Designing a Minibinder for a Bacterial GntR Family Regulator

The target is a bacterial transcriptional regulator of the GntR family, or possibly one domain of it: MKLIISNVSGIPIYEQIKQQIKSAIMSGDLQKGETLPSLRTLAKELKISVLTVTRAYTELEQEGFVKNIQGRGCFVLDQGSELLKEQLICKIENNLLEAINTARVANISKEDLHNLLNILMEEK

The starting binder has 89 residues: GHTYRIRARERQSFEPGALMVPFNVIGDDGRAQAVPIDALPGEELDEEMMFNELAPMLRYDFGDITLADIRRLFRRMMAIFREYQAARQ

Here is the predicted structure of the unmutated complex.
Amino acid sequence: MKLIISNVSGIPIYEQIKQQIKSAIMSGDLQKGETLPSLRTLAKELKISVLTVTRAYTELEQEGFVKNIQGRGCFVLDQGSELLKEQLICKIENNLLEAINTARVANISKEDLHNLLNILMEEK
Amino acid sequence: GHTYRIRARERQSFEPGALMVPFNVIGDDGRAQAVPIDALPGEELDEEMMFNELAPMLRYDFGDITLADIRRLFRRMMAIFREYQAARQ
Repeated sequence: MKLIISNVSGIPIYEQIKQQIKSAIMSGDLQKGETLPSLRTLAKELKISVLTVTRAYTELEQEGFVKNIQGRGCFVLDQGSELLKEQLICKIENNLLEAINTARVANISKEDLHNLLNILMEEK
Repeated sequence: GHTYRIRARERQSFEPGALMVPFNVIGDDGRAQAVPIDALPGEELDEEMMFNELAPMLRYDFGDITLADIRRLFRRMMAIFREYQAARQ
């Protein structure tokens, strides 16, 4: 598994690791029952501290995407893709609520919002 | 500004034989964020690298935390972590 870390993105490294692992689960590049690299293997490969990798793995486990099995490694859980779908739906809802709030401030109608959504969905 | 505290408890590491302490940094508003410090016996920790990664991490988590607060918290976390290491002998 290859992760690409940016120090200039404004996003902490642990969050970048989390999001790229979630993306790999969603795309099928990491399948249920596959193992993640050890903390120290990944830290060495990315040239970062174990603290940062541990933060990412701990949060992935707490959120239900992976499970540490002592002596065997850290495994992708069966329901990882379903949990990701639920998280993505929640994110979409929050983004829409922000857009609705902005539209109210700007006096943009519901009809105009629908038209804008249609236009945006037809772009690449 | 704001006051930040830490709490610590030992937890099982993702790696056999390693000591892991997931410190919780707790803000005035009750938000808590984990800062897990993890080391194998005898492992040399690069504290400068850890601090440089921790600073943007905590600013992302809390937004208003100062560099001085982060230094104070990191120094305290490392001191506590060394106490856990000593107790393991």

The site centers on the target helix bearing Val50, Leu51, Thr52, Thr54 and Arg55, with Leu39, Arg40, Tyr14 and several loops nearby. The binder meets it with loops, strands and a helix. All structures and binding effects here, however plausible, are computed rather than measured. Each variant edits the baseline, the best design so far.

1. What happens on changing the binder's strand alanine 34 to serine and helix glutamate 53 to threonine? Prediction: The variant is strongly disfavored by the calculation. Glu53 hydrogen bonds to the target's Ser49 and Thr52, whereas the shorter, neutral Thr53 only rests against Ser49. Position 34 also loses its backbone hydrogen bond to the target's Arg55, so either edit could be responsible.

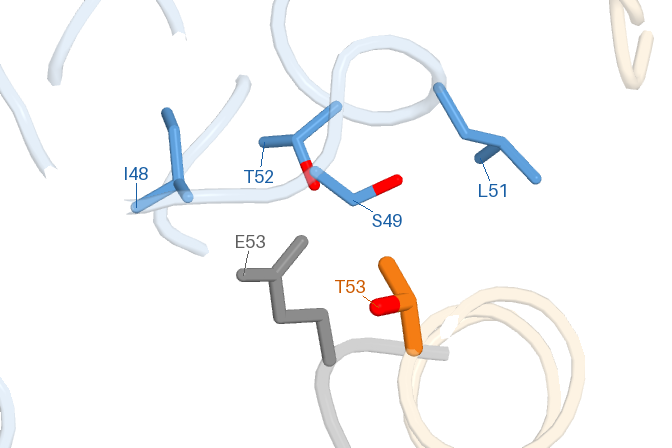
Glutamate 53 to threonine beside the target's Ile48, Ser49 and Thr52, with the old side chain gray, the new one orange and target residues blue. The close-ups each come from a single predicted structure, whose polar contacts are dashed; the description keeps to bonds found in a majority of the models.

2. How does the binder fare with loop glutamate 15 to aspartate and strand aspartate 38 to leucine? Prediction: It is predicted to bind much more weakly. Both original acids form salt bridges with the target's Arg40. Asp15 makes no lasting contact here, and Leu38 still touches the target's Val50 but has no charge to offer. Losing both bridges probably accounts for the decline.

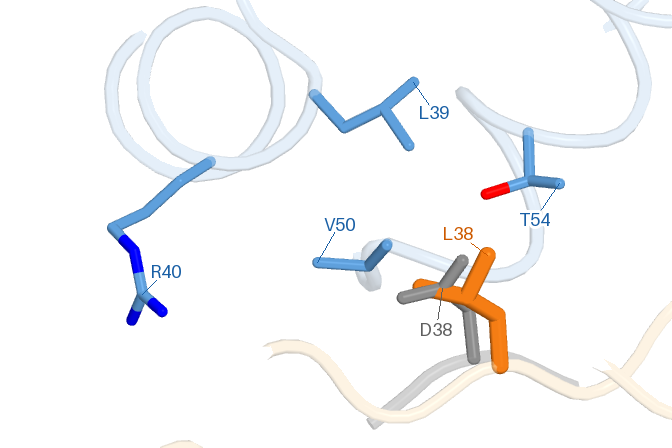
Aspartate 38 to leucine near the target's Arg40 and Val50.

3. What about methionine 49 to isoleucine and tyrosine 60 to glutamine, both in the binder's helix? Prediction: The modelled interface deteriorates sharply, and no reliable binding arrangement emerges. In the baseline, Met49 lies against the target's Ile48 and Ser49, and Tyr60 against its Pro12. A branched isoleucine and a polar glutamine may suit these surfaces poorly, but there are no dependable new contacts to check.

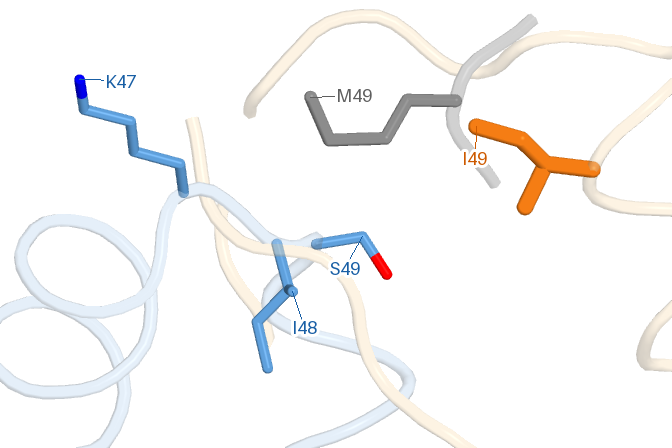
Methionine 49 to isoleucine, overlaid on the baseline pose, near the target's Ile48 and Ser49.

4. What follows from changing the binder's strand valine 35 to methionine and loop glutamate 43 to threonine? Prediction: The pair is expected to reduce affinity greatly, leaving the binder's placement uncertain. Val35 touches the target's Leu51, and Glu43 forms a salt bridge with its Arg40. Neutral threonine cannot replace that bridge, though the longer methionine may also matter.

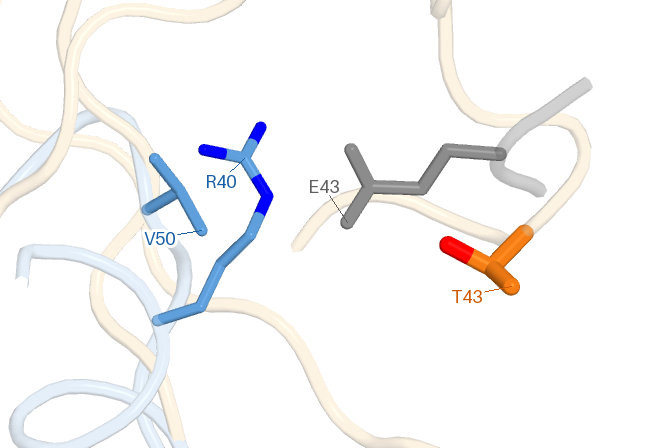
Glutamate 43 to threonine, overlaid on the baseline pose, near the target's Arg40 and Val50.

5. How does the binder respond to valine 35 to tyrosine and, in its helix, methionine 57 to glutamine? Prediction: The calculation favors this variant, which becomes the baseline. Met57 lies against the target's Tyr14, Leu51 and Arg55. Gln57 keeps Tyr14 and hydrogen bonds to the target's Thr52 and Arg55, suggesting that an amide suits this partly polar patch. Tyr35 leaves Leu51 and only grazes Arg55, while the binder's Met50 now meets Leu51 and its Gln33 switches hydrogen bonding from Arg55 to the target's Glu59. Neither edit can be credited alone.

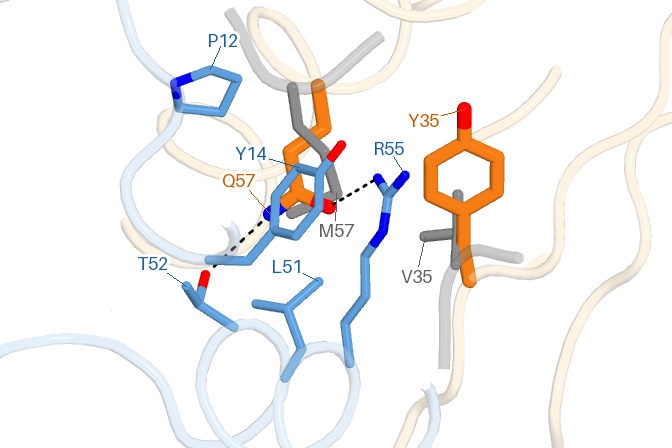
Methionine 57 to glutamine and valine 35 to tyrosine near the target's Tyr14, Leu51, Thr52 and Arg55.

6. What is the effect of the binder's loop glutamine 12 to proline and helix methionine 50 to leucine? Prediction: Predicted binding is far weaker. Gln12 rests against the target's Gln70, while Pro12 hardly reaches it and may constrain the loop. Leu50 meets the target's Leu51 just as Met50 does, so the contacts explain little of so large a drop.

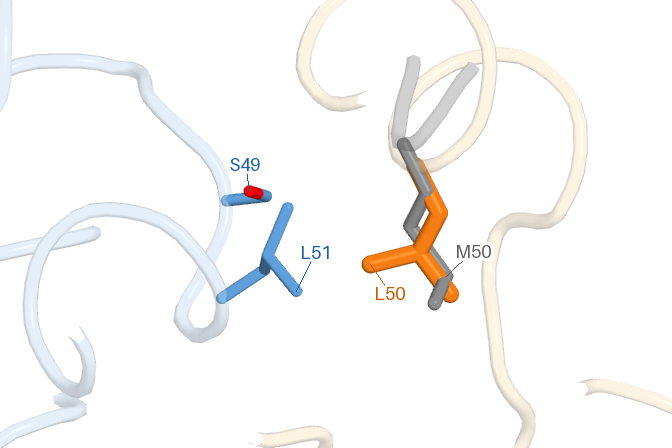
Methionine 50 to leucine beside the target's Ser49 and Leu51.

7. Suppose the binder's loop phenylalanine 14 goes to glutamine and methionine 49 to tyrosine: what then? Prediction: The calculation disfavors the pair. The Phe14 ring sits among the target's Leu39, Tyr57, Thr58, Glu61, Asn68 and Cys74. Gln14 keeps Leu39 but shifts toward hydrogen bonds with Asn68 and the target backbone from Gly71 to Cys74. Tyr49 retains the packing on the target's Ile48 and Ser49 and adds bonds to their backbone. These gains apparently do not offset what is lost.

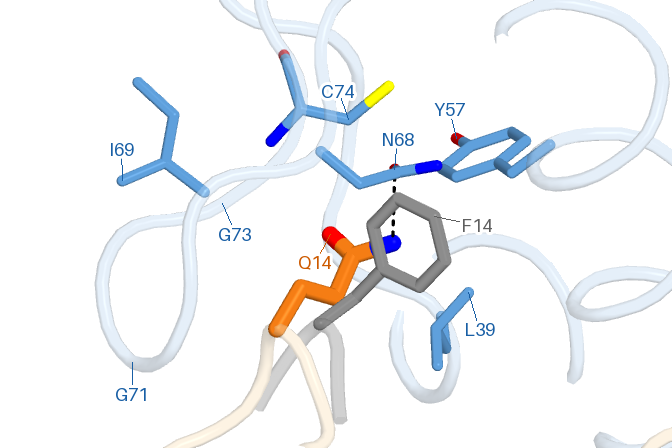
Phenylalanine 14 to glutamine, with the old binder overlaid on the new pose, near the target's Leu39, Tyr57, Asn68 and Cys74.

8. What comes of the binder's tyrosine 35 to serine and glutamate 43 to aspartate? Prediction: The modelled interface deteriorates badly, with no trustworthy pose. Aspartate keeps the charge but may be too short to reach the target's Arg40 from here. Tyr35 has only a faint contact with the target's Arg55, although its ring could support the binder's own structure.

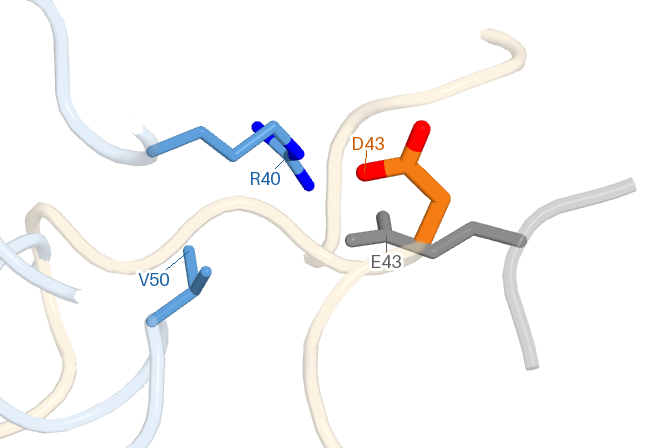
Glutamate 43 to aspartate, overlaid on the baseline pose, near the target's Arg40 and Val50.

9. How do phenylalanine 14 to threonine and strand glutamine 33 to tyrosine affect the binder? Prediction: Expected affinity is essentially unchanged, and the baseline stays. Thr14 gives up most of the ring's packing, but its backbone hydrogen bonds to the target's Gly71, Arg72 and Gly73. Tyr33 loses the bond to the target's Glu59. The new backbone pairing may compensate, so an aromatic ring is not the only option at 14.

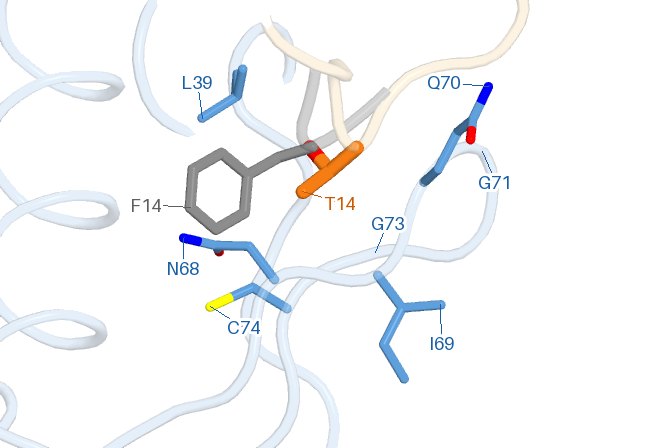
Phenylalanine 14 to threonine near the target's Asn68, Gly71 and Gly73.

10. What if the binder's glutamate 15 goes to serine and strand proline 36 to tyrosine? Prediction: The calculation has no clear preference, so neither edit is kept. Ser15 hydrogen bonds to the target's Arg40 but loses the salt bridge and the contacts with its Ser38 and Leu39. Tyr36 covers the target's Thr54 and Arg55, as proline does, and extends to Thr58, perhaps balancing the loss.

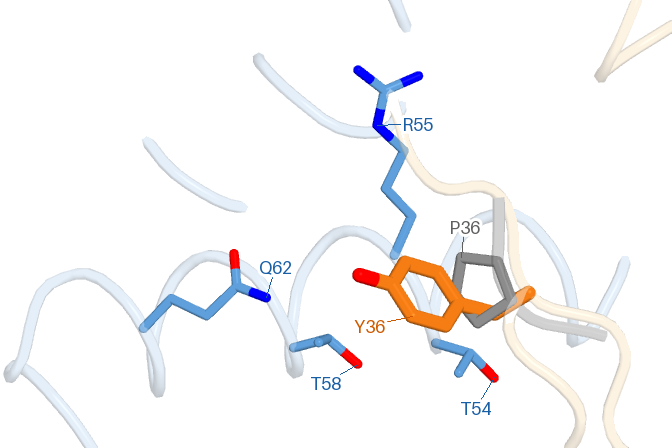
Proline 36 to tyrosine beside the target's Thr54, Arg55 and Thr58.

11. What results from the binder's tyrosine 35 to asparagine and glutamate 43 to alanine? Prediction: This variant is heavily disfavored by the calculation and cannot be placed with confidence. Alanine cannot form a salt bridge with the target's Arg40. As in variants 4 and 8, however, positions 35 and 43 change together, so their effects cannot be separated.

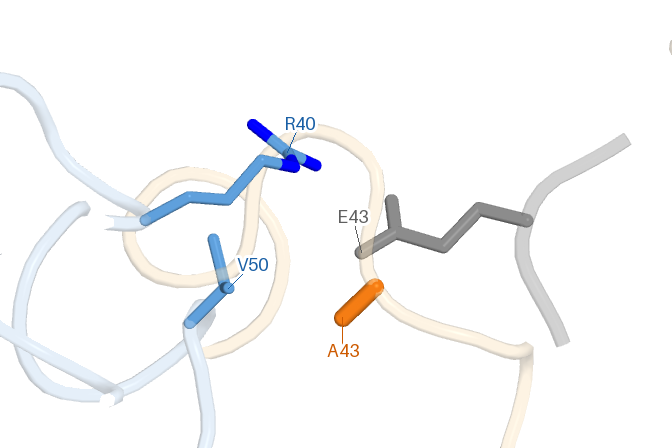
Glutamate 43 to alanine, overlaid on the baseline pose, near the target's Arg40 and Val50.

12. How does the binder do with phenylalanine 14 to leucine and glutamate 43 to arginine? Prediction: A large reduction in affinity is expected. Of the ring's target partners, the smaller Leu14 keeps only Leu39 and Asn68. Arg43 puts a positive charge beside the target's Arg40, probably turning attraction into repulsion.

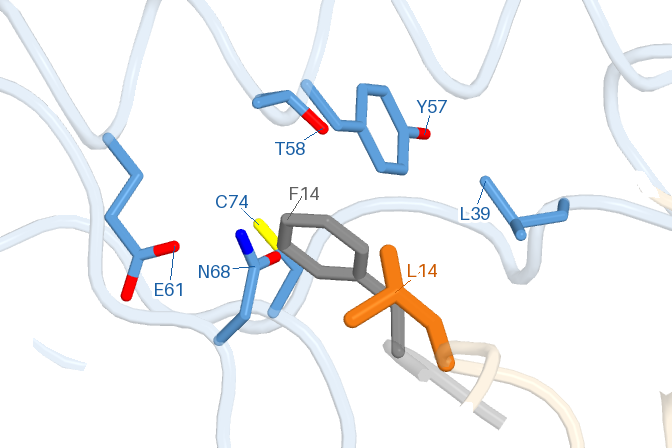
Phenylalanine 14 to leucine among the target's Leu39, Tyr57, Asn68 and Cys74.

13. And if the binder's phenylalanine 14 to leucine comes with glutamate 15 to glutamine? Prediction: The variant is predicted to bind more weakly. Leu14 touches the target's Leu39, Tyr57 and Asn68, again covering less than the ring. Gln15 hydrogen bonds to the target's Arg40 but loses the salt bridge and backbone bonds. The decline is milder than in variant 12, suggesting that Arg43 costs more than Gln15.

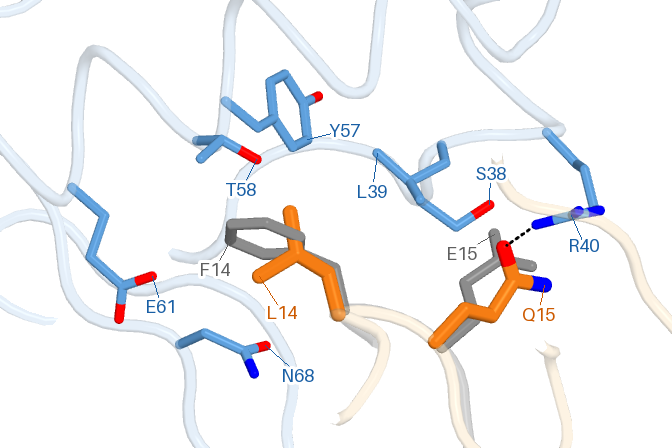
Phenylalanine 14 to leucine and glutamate 15 to glutamine near the target's Ser38, Leu39, Arg40 and Tyr57.

14. What do glutamate 15 to aspartate and helix proline 56 to valine do for the binder? Prediction: The modelled interface improves, and both edits enter the baseline. Asp15 loses the hydrogen bond to the target's Ser38 but keeps the Arg40 salt bridge and the bonds to the backbone of Leu39 and Arg40. Its disengagement in variant 2 thus seems to depend on context. Neither Pro56 nor Val56 has a lasting target contact, but removing proline may steady the helix, whose Glu53 gains a hydrogen bond to the target's Ser49. The contacts do not settle which edit helps.

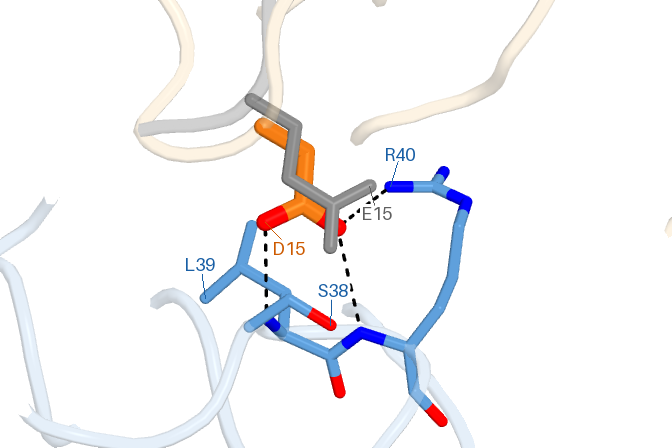
Glutamate 15 to aspartate beside the target's Ser38, Leu39 and Arg40.

15. Where do tyrosine 35 to threonine and methionine 50 to asparagine leave the binder? Prediction: It is predicted to bind far more weakly, with no dependable pose. Met50 covers the target's hydrophobic Leu51, a task poorly suited to short, polar asparagine. The light contact of Tyr35 with the target's Arg55 gives little clue to what replacing it costs.

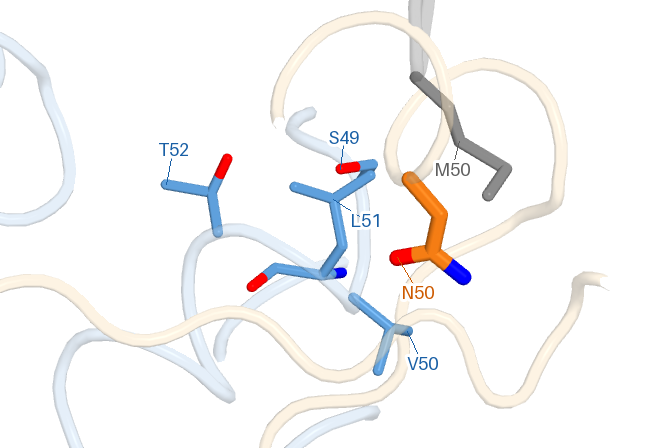
Methionine 50 to asparagine, overlaid on the baseline pose, near the target's Ser49 and Leu51.

16. What happens with the binder's alanine 34 to leucine and glutamine 57 to isoleucine? Prediction: The calculation strongly disfavors the combination. Ile57 still touches the target's Tyr14 but cannot supply the hydrogen bonds to Thr52 and Arg55. Leu34 gains a backbone bond to Arg55 and contact with the target's Thr58, yet the binder's Gln33 and Met50 lose their contacts. Together with variant 5, this suggests a preference for the amide at 57.

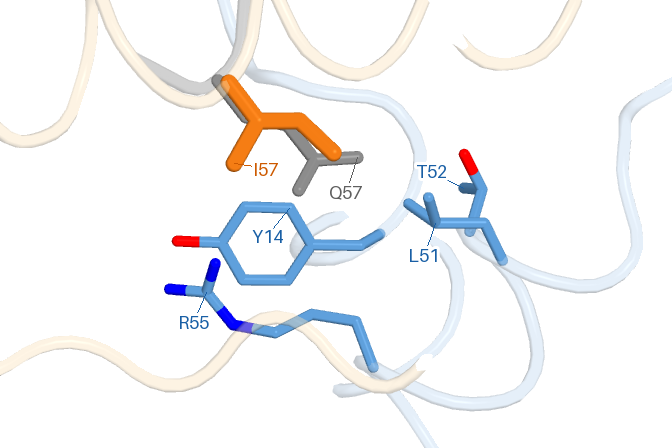
Glutamine 57 to isoleucine near the target's Tyr14, Thr52 and Arg55.

17. How does the binder take strand methionine 20 to phenylalanine and glutamate 53 to isoleucine? Prediction: Expected affinity falls steeply. Phe20 lies against the target's Thr54, which Met20 only brushes. Ile53 meets the target's Leu51 but abandons the hydrogen bonds to Ser49 and Thr52. As in variant 1, this helix end appears to need a hydrogen bond acceptor with glutamate's reach.

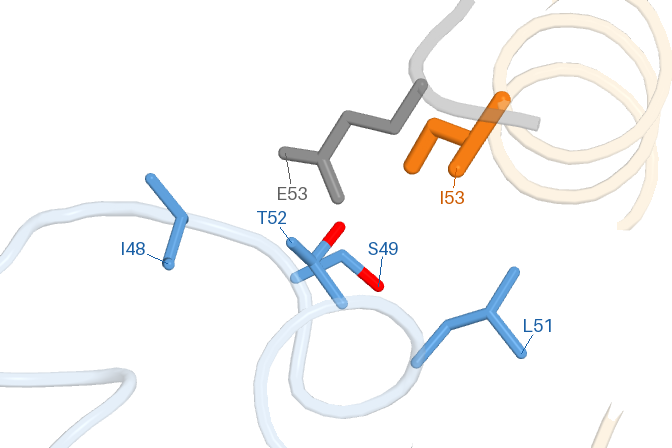
Glutamate 53 to isoleucine near the target's Ser49, Leu51 and Thr52.

18. What is the result of the binder's proline 36 to threonine and glutamate 43 to arginine? Prediction: The modelled interface deteriorates severely. Thr36 keeps contact with the target's Thr54 but loses Arg55. Arg43 presses against the like-charged target Arg40, which also loses its salt bridge with the binder's Asp15 and its bond to the Asp38 backbone. The charge reversal probably unsettles this whole cluster.

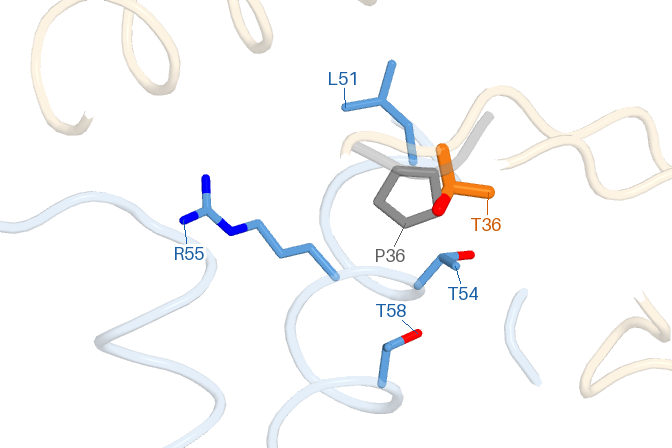
Proline 36 to threonine beside the target's Thr54 and Arg55.

The best design is variant 14, which carries glutamate 15 to aspartate, valine 35 to tyrosine, proline 56 to valine and methionine 57 to glutamine. Its modelled interface is confident, and it is predicted to bind much more tightly than the starting binder: GHTYRIRARERQSFDPGALMVPFNVIGDDGRAQAYPIDALPGEELDEEMMFNELAVQLRYDFGDITLADIRRLFRRMMAIFREYQAARQ

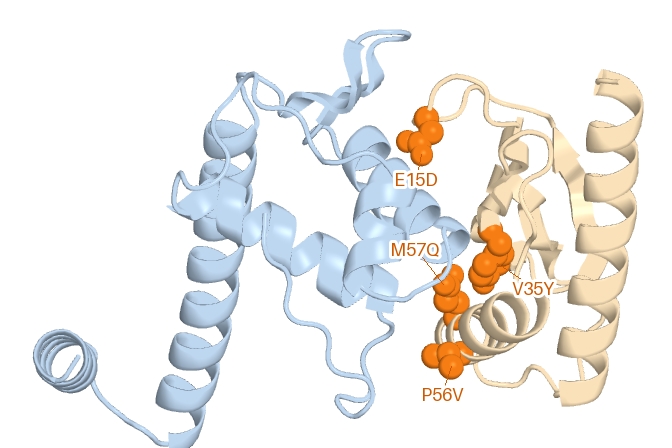
The final complex, with the target pale blue, the binder pale orange and the side chains that differ from the start as orange spheres.

For this target, the predictions favor acids around its Arg40, supplied by the binder's Asp15, Asp38 and Glu43. Position 15 accepts either acid, and even serine alongside Tyr36, whereas every variant replacing Glu43 fares much worse. They also favor polar partners along the target's central helix: binder Glu53 for Ser49 and Thr52, Gln57 for Thr52 and Arg55, and Asp61 for Arg55.

Around these, the predictions favor packing from the binder's Phe14 near the target's Leu39 and Tyr57, Met49 on Ile48, Met50 on Leu51, Tyr60 on Pro12, and proline or tyrosine at 36 over Thr54 and Arg55. Threonine at 14 with backbone pairing is a possible alternative. The calculation argues against positive charge near the target's Arg40 and, in the binder, against isoleucine at 53 or 57, leucine at 14 and small polar residues at 35. Because every edit comes with a partner, these preferences remain inferences.